Biochemist: The target is a lipocalin-like domain-containing protein from Bacteroidales, possibly just one domain of it: MVCMTWGCDKKWPINGNLDGYWQLMTVETKANGTKTDCHRMYMGIQLHMVELTDLGGNGYKSFFGEFSYDEDQDIVIIKNLKGKNATSDDGQLAAIPDLNPYGINAQETVFKVVKADGKALILESDYARLTLRSF

The starting binder is a nanobody of 121 residues: QVQLVESGGGLVQAGGSLRLSCAASGRNFSGYSFGWFRQAPGKEREFVAVVGPSESSTDYAHSVKGRFTISRDNAKNTVYLQMNSLKPEDTAVYYCAVSDSARFMFMFGYWGQGTQVTVSS

Predicted starting complex, target first:
């Protein structure tokens, strides 16, 4: 009971400590344990949306898609990622190799939330462990 | 100081139309994305539509696609939502939003106070 007003309802943010802007710091792939230091790459989480953005000039594409957080199981689902610049591309999903720099190798990816304290975010799937810091 | 002010809400019969407007002030947002969101009582705020800096860069929630059209007028720093074929389930407070920066298209940091849309059966 932290809200004392008549107008207080569950508007913002709905993802708890996961909501907001995150800099992707490292991607560690599980197959061989390769850990990649990322340069100015970002994940934005807001409502039921996720955005993956390359602002580092790395030559990667940028994407948006669906985000859901199951607080009871402490898992995240990211799916239906599409390129941000496609104006006529309704429903055309991103090519998997274009998602690999962000630590994603499937059209639907389930992440366990390893850490989410508002400053650090660690997400782990069968493919990769992503370390993010608040931006 | 950035302000977003929605207008155009009201009571309308099912099958009717409304046009929402959102005037932004305090900054030139021509390089930013605008979005519309809505929230019905007891529900989470949900995405409705977004338009990027290029007016042809749009996306819509599945539930409104084909019925709603987002547009923008950069000279007026204003975004619009044309809502046609309204249904009772479209009843909600509609919120205008602008992206936090020109670098993120779908991450919104500026929000209006909302305008009520009520669709009666």
């Amino acid at each position: 009971m932290v809200c004392m007003t008549w107008g207080c309802d569950k508007k913002w943010p709905i993802n708890g400590n996961l909501d907001g802007y995150w800099q992707l710091m490292t991607v560690e792939t599980k197959a061989n344990g390769t850990k990649t230091d990322c340069h100015r790459m970002y994940m934005g989480i807001q409502l039921h949306m996720v955005e993956l953005t390359d602002l580092g000039g790395n030559g990667y594409k940028s994407f948006f898609g669906e985000f859901s957080y199951d607080e009871d199981q402490d898992i995240v689902i990211i799916k239906n990622l599409k390129g941000k610049n496609a104006t006529s591309d309704d429903g055309q999903l991103a090519a998997i190799p274009d998602l690999n720099p962000y630590g994603i190798n499937a059209q639907e990816t389930v992440f366990k939330v390893v850490k989410a304290d508002g400053k650090a975010l660690i997400l782990e799937s069968d493919y990769a462990r992503l370390t993010l810091r608040s931006f | 100081q950035v302000q977003l002010v929605e207008s155009g809400g009201g009571l309308v019969q099912a099958g009717g139309s409304l046009r929402l407007s959102c005037a932004a002030s305090g900054r030139n947002f021509s390089g930013y994305s605008f979005g519309w969101f809505r929230q019905a009582p007891g529900k989470e705020r949900e995405f409705v539509a977004v338009v990027g800096p290029s007016e042809s860069s749009t996306d819509y929630a599945h539930s409104v696609k084909g019925r709603f059209t987002i547009s923008r007028d950069n000279a007026k720093n204003t975004v619009y939502l044309q809502m046609n074929s309204l249904k009772p389930e479209d009843t909600a407070v509609y919120y205008c939003a602008v992206s936090d920066s020109a670098r993120f298209m779908f991450m919104f940091g500026y929000w209006g106070q909302g305008t009520q849309v009520t669709v009666s059966s």

Numbering runs sequentially along each chain, without an antibody scheme. Where does the nanobody sit?

Structural biologist: On the target strands carrying Y21, Y42 to Q46, M49 to T53 and F64, and on the neighbouring loops. The binder's CDR3 lays F104, F106 and M107 against the strands, with backbone hydrogen bonds to target E51 and Q46. Its framework residues F37 and F47 meet target M49, while R45 and W111 meet target W12. All the structures and changes in binding here are predicted, not measured.

Biochemist: Does G31D+T58R+F106Y favour or disfavour binding?

Structural biologist: It is predicted to favour binding, and becomes the running best. In CDR3, Y106 keeps the backbone hydrogen bond to target E51 and the packing on F64, while its other packing partner shifts from K84 to E51. Tyrosine may suit this spot by adding a polar tip to the same ring. R58 in CDR2 now grazes target A86 to S88, position 31 in CDR1 makes no steady contact, and binder K65 loses its salt bridge to target D90. No single mutation can take the credit.

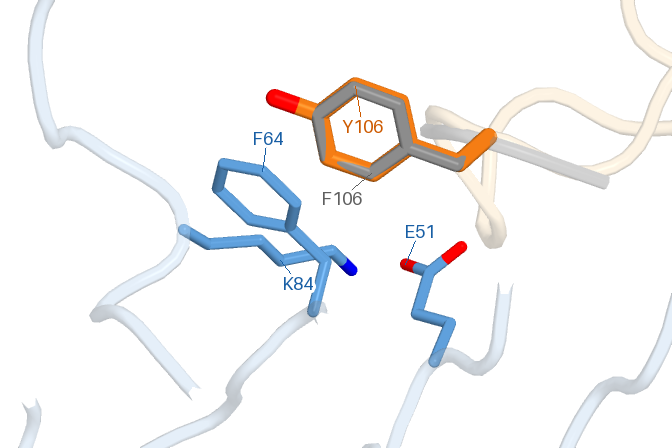
F106Y beside target E51, F64 and K84, with the old side chain gray, the new one orange and target residues blue. Dashes in these pictures mark polar contacts in a single prediction; some don't hold up in repeat predictions, and the text doesn't count them.

Biochemist: Is binding preserved in the M107N variant?

Structural biologist: No, predicted binding falls sharply, and the nanobody has no reliable placement. M107 lies against target G20, Y21, G44, I45 and Q46. Asparagine is shorter and polar, so it probably cannot fill the space that the flexible, hydrophobic methionine occupies.

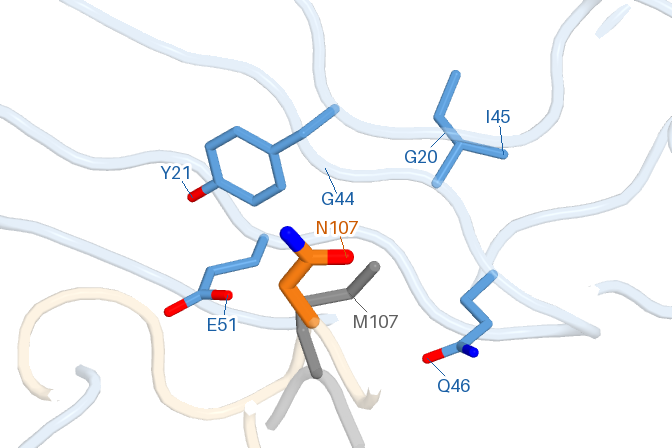
M107N among target G20, Y21, G44, I45, Q46 and E51.

Biochemist: Is D100M+F108S likely to gain or lose affinity?

Structural biologist: It is expected to lose a great deal, with no dependable pose. In CDR3, D100 packs on target Y21 and hydrogen-bonds to it, which methionine is poorly equipped to do. F108 bonds to target Q46 through its backbone; serine could too, but may support the loop less well. Either mutation could be responsible.

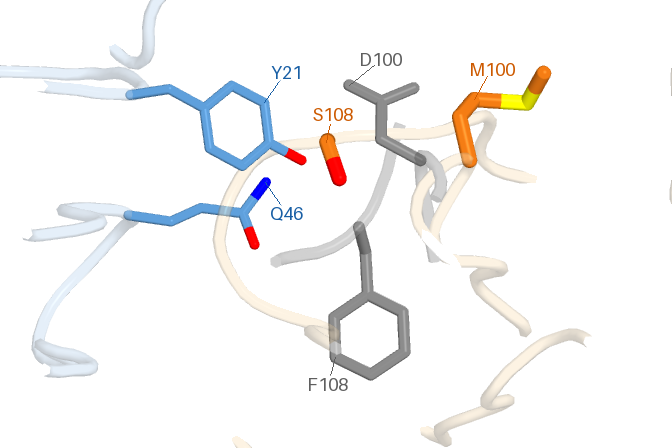
D100M+F108S laid onto the earlier design's pose, with target Y21 and Q46.

Biochemist: F29L+F104W would impair recognition of the target. True?

Structural biologist: Not true; predicted recognition improves, and this is the new running best. F104 packs on target Y21, Y42, E51 and F135. Tryptophan keeps those and adds M43, G44 and T53, while binder M107 gains target M49 and V50. The larger ring plausibly fills this aromatic patch better. Position 29 in CDR1 has no steady contact before or after, though an indirect contribution remains possible.

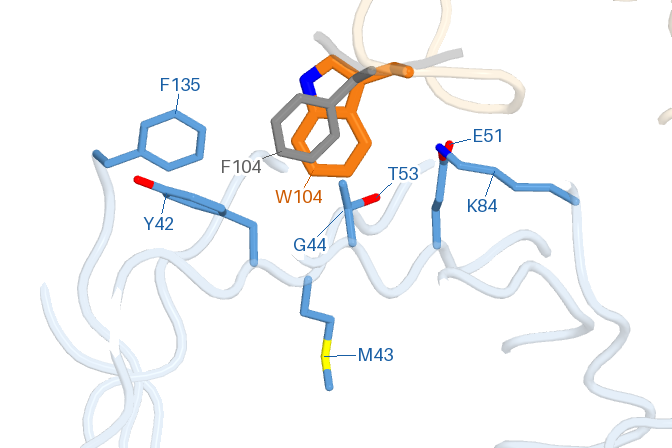
F104W with target Y42, M43, G44, E51, T53, K84 and F135.

Biochemist: Does Y106F+M107G make a better or a worse binder?

Structural biologist: A far worse one in the prediction, with no convincing complex. Y106F only restores the starting residue, so suspicion falls on M107G. Glycine removes a side chain that touches target Y21, G44 to Q46 and M49 to E51, and probably loosens the loop as well.

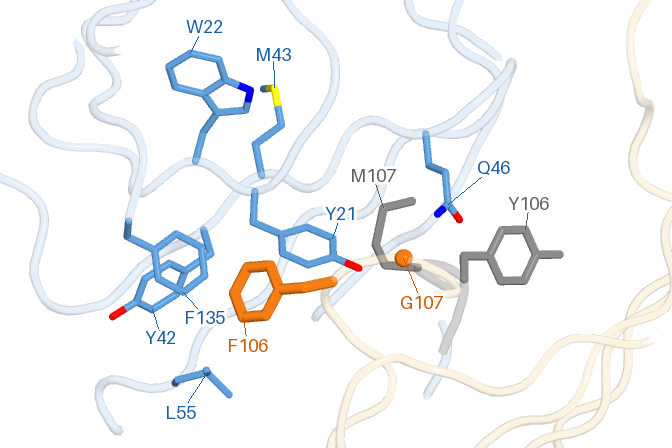
Y106F+M107G laid onto the earlier design's pose, with target residues including Y21, Y42, M43 and Q46.

Biochemist: Which way does D100V+Y106K move binding?

Structural biologist: It strongly disfavours predicted binding, and the pose becomes uncertain. Valine puts a branched hydrophobic group where D100 rests on target Y21. Lysine replaces the ring lying on target M49, E51 and F64. It might seem a good partner for E51, but a charged chain is probably a poor substitute against methionine and phenylalanine. The two effects cannot be separated.

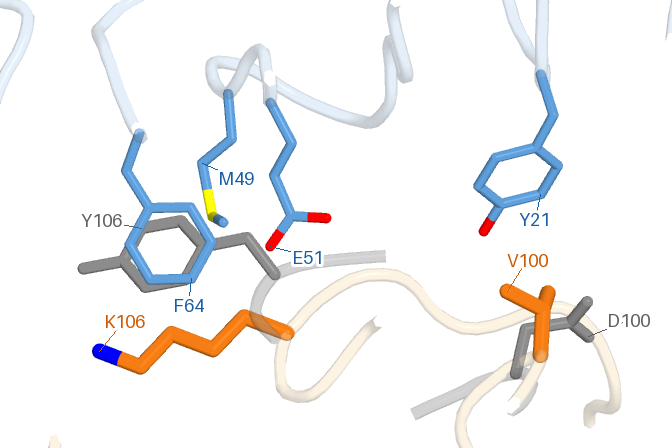
Y106K+D100V with target Y21, M49, E51 and F64.

Biochemist: Does binding survive D59V+Y106L+F108V?

Structural biologist: It is predicted to be greatly reduced, although a pose remains. V59 in CDR2 still touches target F64 but lacks the aspartate's salt bridge to K82. L106 keeps target M49 and F64 but stops packing on E51, and V108 loses the contact F108 makes with M49. Both backbone hydrogen bonds persist, and binder M105 gains target F64. I infer that the backbone bonds are not enough when two rings shrink to aliphatic groups, though V59 may contribute.

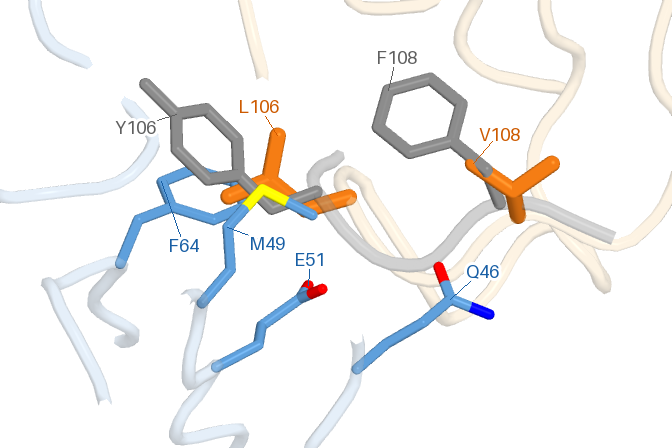
Y106L+F108V with target Q46, M49, E51 and F64.

Biochemist: Would S57G+F108P+G109L gain or lose affinity?

Structural biologist: It is expected to lose heavily, and no placement is trustworthy. Proline lacks an amide hydrogen and restricts the backbone just where F108 bonds to target Q46, besides removing the ring from M49. Leucine adds bulk where G109 skims target Y21. S57 in CDR2 only brushes target K84 and A86, so the CDR3 mutations seem the likelier causes.

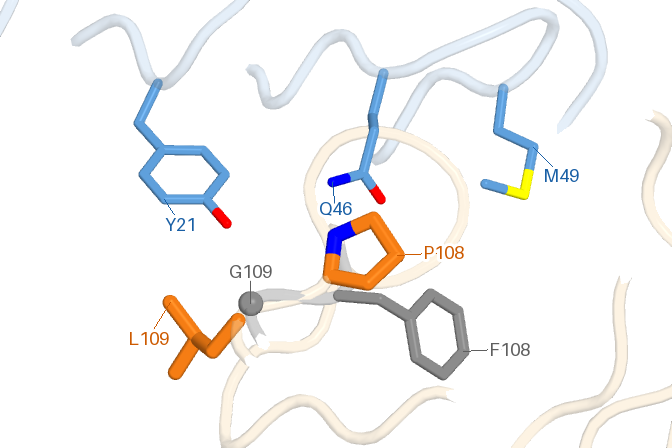
F108P+G109L laid onto the earlier design's pose, with target Y21, Q46 and M49.

Biochemist: Suppose I say S57R+Y106N impairs recognition. Is that true?

Structural biologist: True, predicted recognition is severely impaired, with no settled pose. Asparagine probably cannot cover target M49, E51 and F64 as tyrosine does. Arginine also brings bulk and positive charge near target K84, so the blame may be shared.

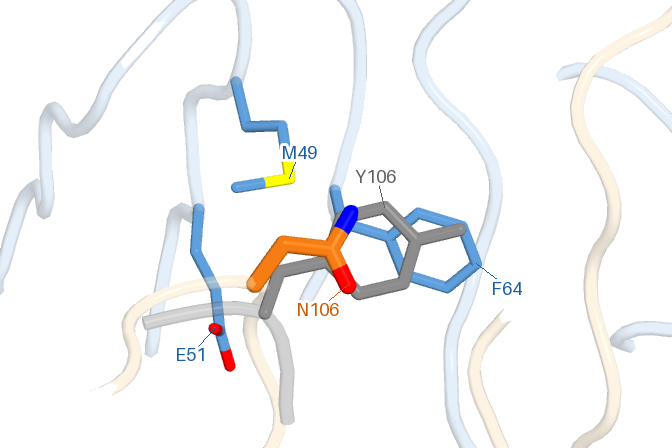
Y106N laid onto the earlier design's pose, with target M49, E51 and F64.

Biochemist: Is M105R+M107W+G109Y a better binder or a worse one?

Structural biologist: It is modelled as much worse, without a credible pose. All three side chains grow. A rigid tryptophan may not fit where M107 nestles against target G44 to Q46, tyrosine may crowd target Y21, and arginine replaces a methionine lying on target K84. None is isolated here.

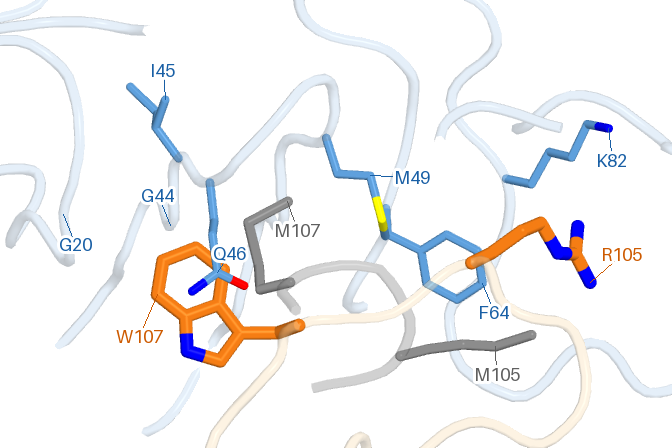
M107W+M105R with target G20, G44, I45, Q46, M49, F64 and K82.

Biochemist: Does R103K in CDR3 help or hinder binding?

Structural biologist: Neither, by the prediction, so the running best keeps arginine. Lysine retains the packing on target L55 and the backbone hydrogen bond to K84, neither of which should need a guanidinium group. It sits near the like charge of target R40, and binder K65 approaches target K82, with no evident net cost.

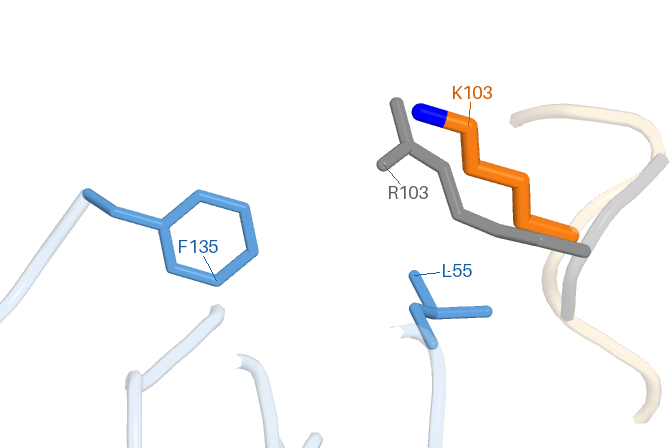
R103K with target L55 and F135.

Biochemist: Is binding preserved with F108D alone?

Structural biologist: No, computed binding drops steeply and no firm pose emerges. F108 packs on target M49 and bonds through its backbone to Q46. Aspartate has the same backbone, so the side chain evidently matters, probably because a small charged group replaces the hydrophobic cover on M49.

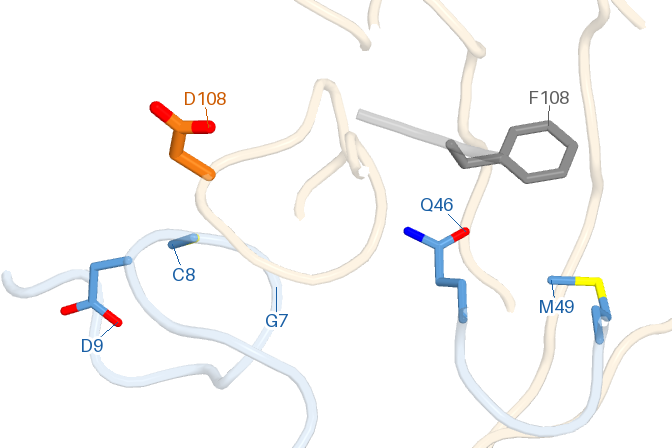
F108D laid onto the earlier design's pose, with target G7, C8, D9, Q46 and M49.

Biochemist: Is D59N likely to gain or lose affinity?

Structural biologist: It is predicted to gain, and becomes the running best. Asparagine keeps the packing on target F64 and gives up the salt bridge to K82, while binder Y60 gains a backbone hydrogen bond to target S88. A neutral amide may sit more comfortably against the F64 ring than a carboxylate. This also makes the lost salt bridge an unlikely explanation for D59V+Y106L+F108V.

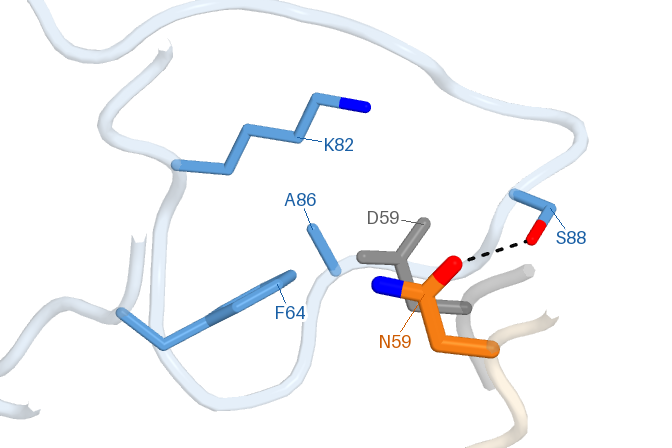
D59N with target F64, K82, A86 and S88.

Biochemist: S99G would weaken recognition. True?

Structural biologist: Not true; predicted recognition stays steady, and serine is retained. Neither residue has a steady target contact from this CDR3 position. Elsewhere, binder D100 gains a hydrogen bond to target Y21 and binder R103 reaches target F135, while the bond from binder Y60 to target S88 disappears. These shifts either cancel or matter little.

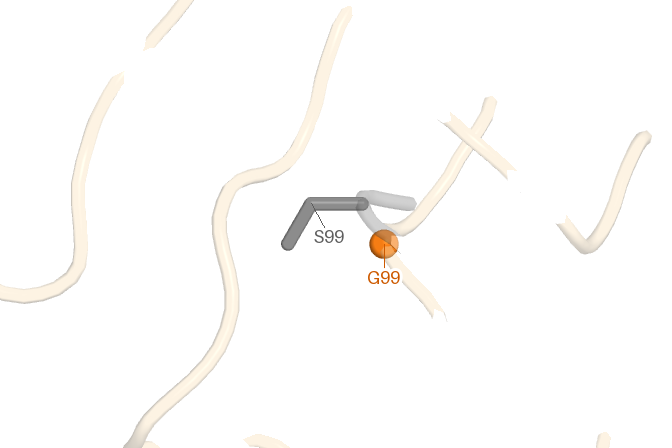
S99G, with no target residue close enough to be drawn.

Biochemist: Does M105R on its own make a better or a worse binder?

Structural biologist: A worse one, as modelled. Arginine keeps the backbone bond to target E51 and the packing on K84, and adds a hydrogen bond to N85. Binder D100 also gains one to target Y21. However, binder M107 loses target M49 and V50, and binder Y60 loses its bond to target S88. Positive charge beside K84 and poorer packing at M107 may outweigh the new bonds.

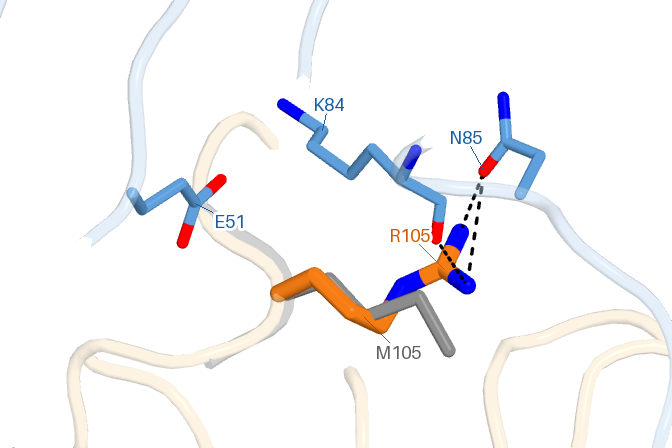
M105R with target E51, K84 and N85.

Biochemist: Does F108N favour or disfavour binding?

Structural biologist: It is predicted to disfavour binding strongly, leaving no reliable pose. Asparagine is neutral, so charge alone is unlikely to explain F108D. Both remove the ring that covers target M49 and perhaps steadies the backbone against Q46.

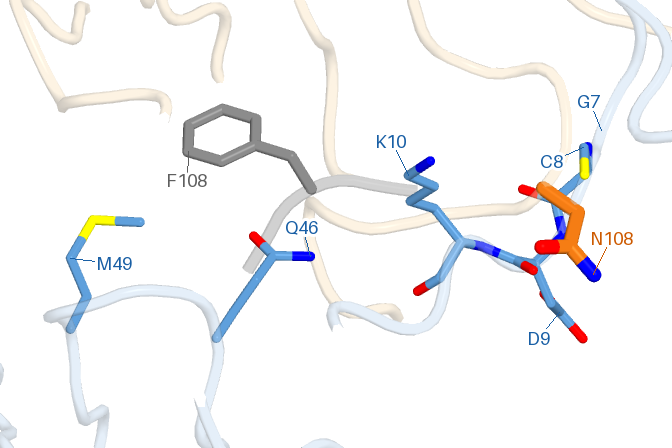
F108N laid onto the earlier design's pose, with target residues including D9, K10, Q46 and M49.

Biochemist: Which design is best overall?

Structural biologist: The one carrying F29L+G31D+T58R+D59N+F104W+Y106F's reverse, F106Y. Its predicted binding is far better than the start's, and its interface is modelled with confidence. Its sequence is: QVQLVESGGGLVQAGGSLRLSCAASGRNLSDYSFGWFRQAPGKEREFVAVVGPSESSRNYAHSVKGRFTISRDNAKNTVYLQMNSLKPEDTAVYYCAVSDSARWMYMFGYWGQGTQVTVSS

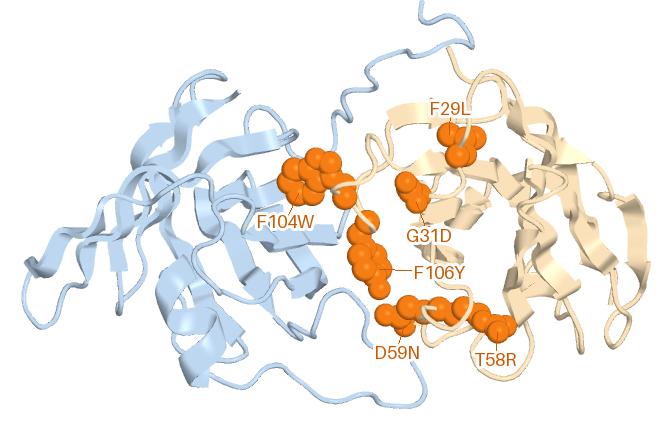
The whole final complex, with the target pale blue, the binder pale orange and side chains that differ from the start as orange spheres.

Biochemist: So what does this target want from a binder?

Structural biologist: The predictions favour a largely aromatic and hydrophobic CDR3 spread across its strands, with backbone hydrogen bonds to target E51 and Q46. They favour tryptophan at binder position 104 against target Y21 and Y42, and a ring at 106 over target F64, though both preferences rest on combined mutations. The clearest needs are methionine at 107, against target G44 to Q46, and phenylalanine at 108, on target M49. Every variant that replaces either fares far worse.

Around that core, neutral residues are favoured: asparagine over aspartate at binder position 59, and methionine over arginine at 105. Position 103 accepts arginine or lysine, and 99 serine or glycine. D100 and G109 are safest left alone, although they change only alongside other mutations. Avoid small polar or charged residues at 106 to 108, and avoid trading close packing for an extra side-chain hydrogen bond.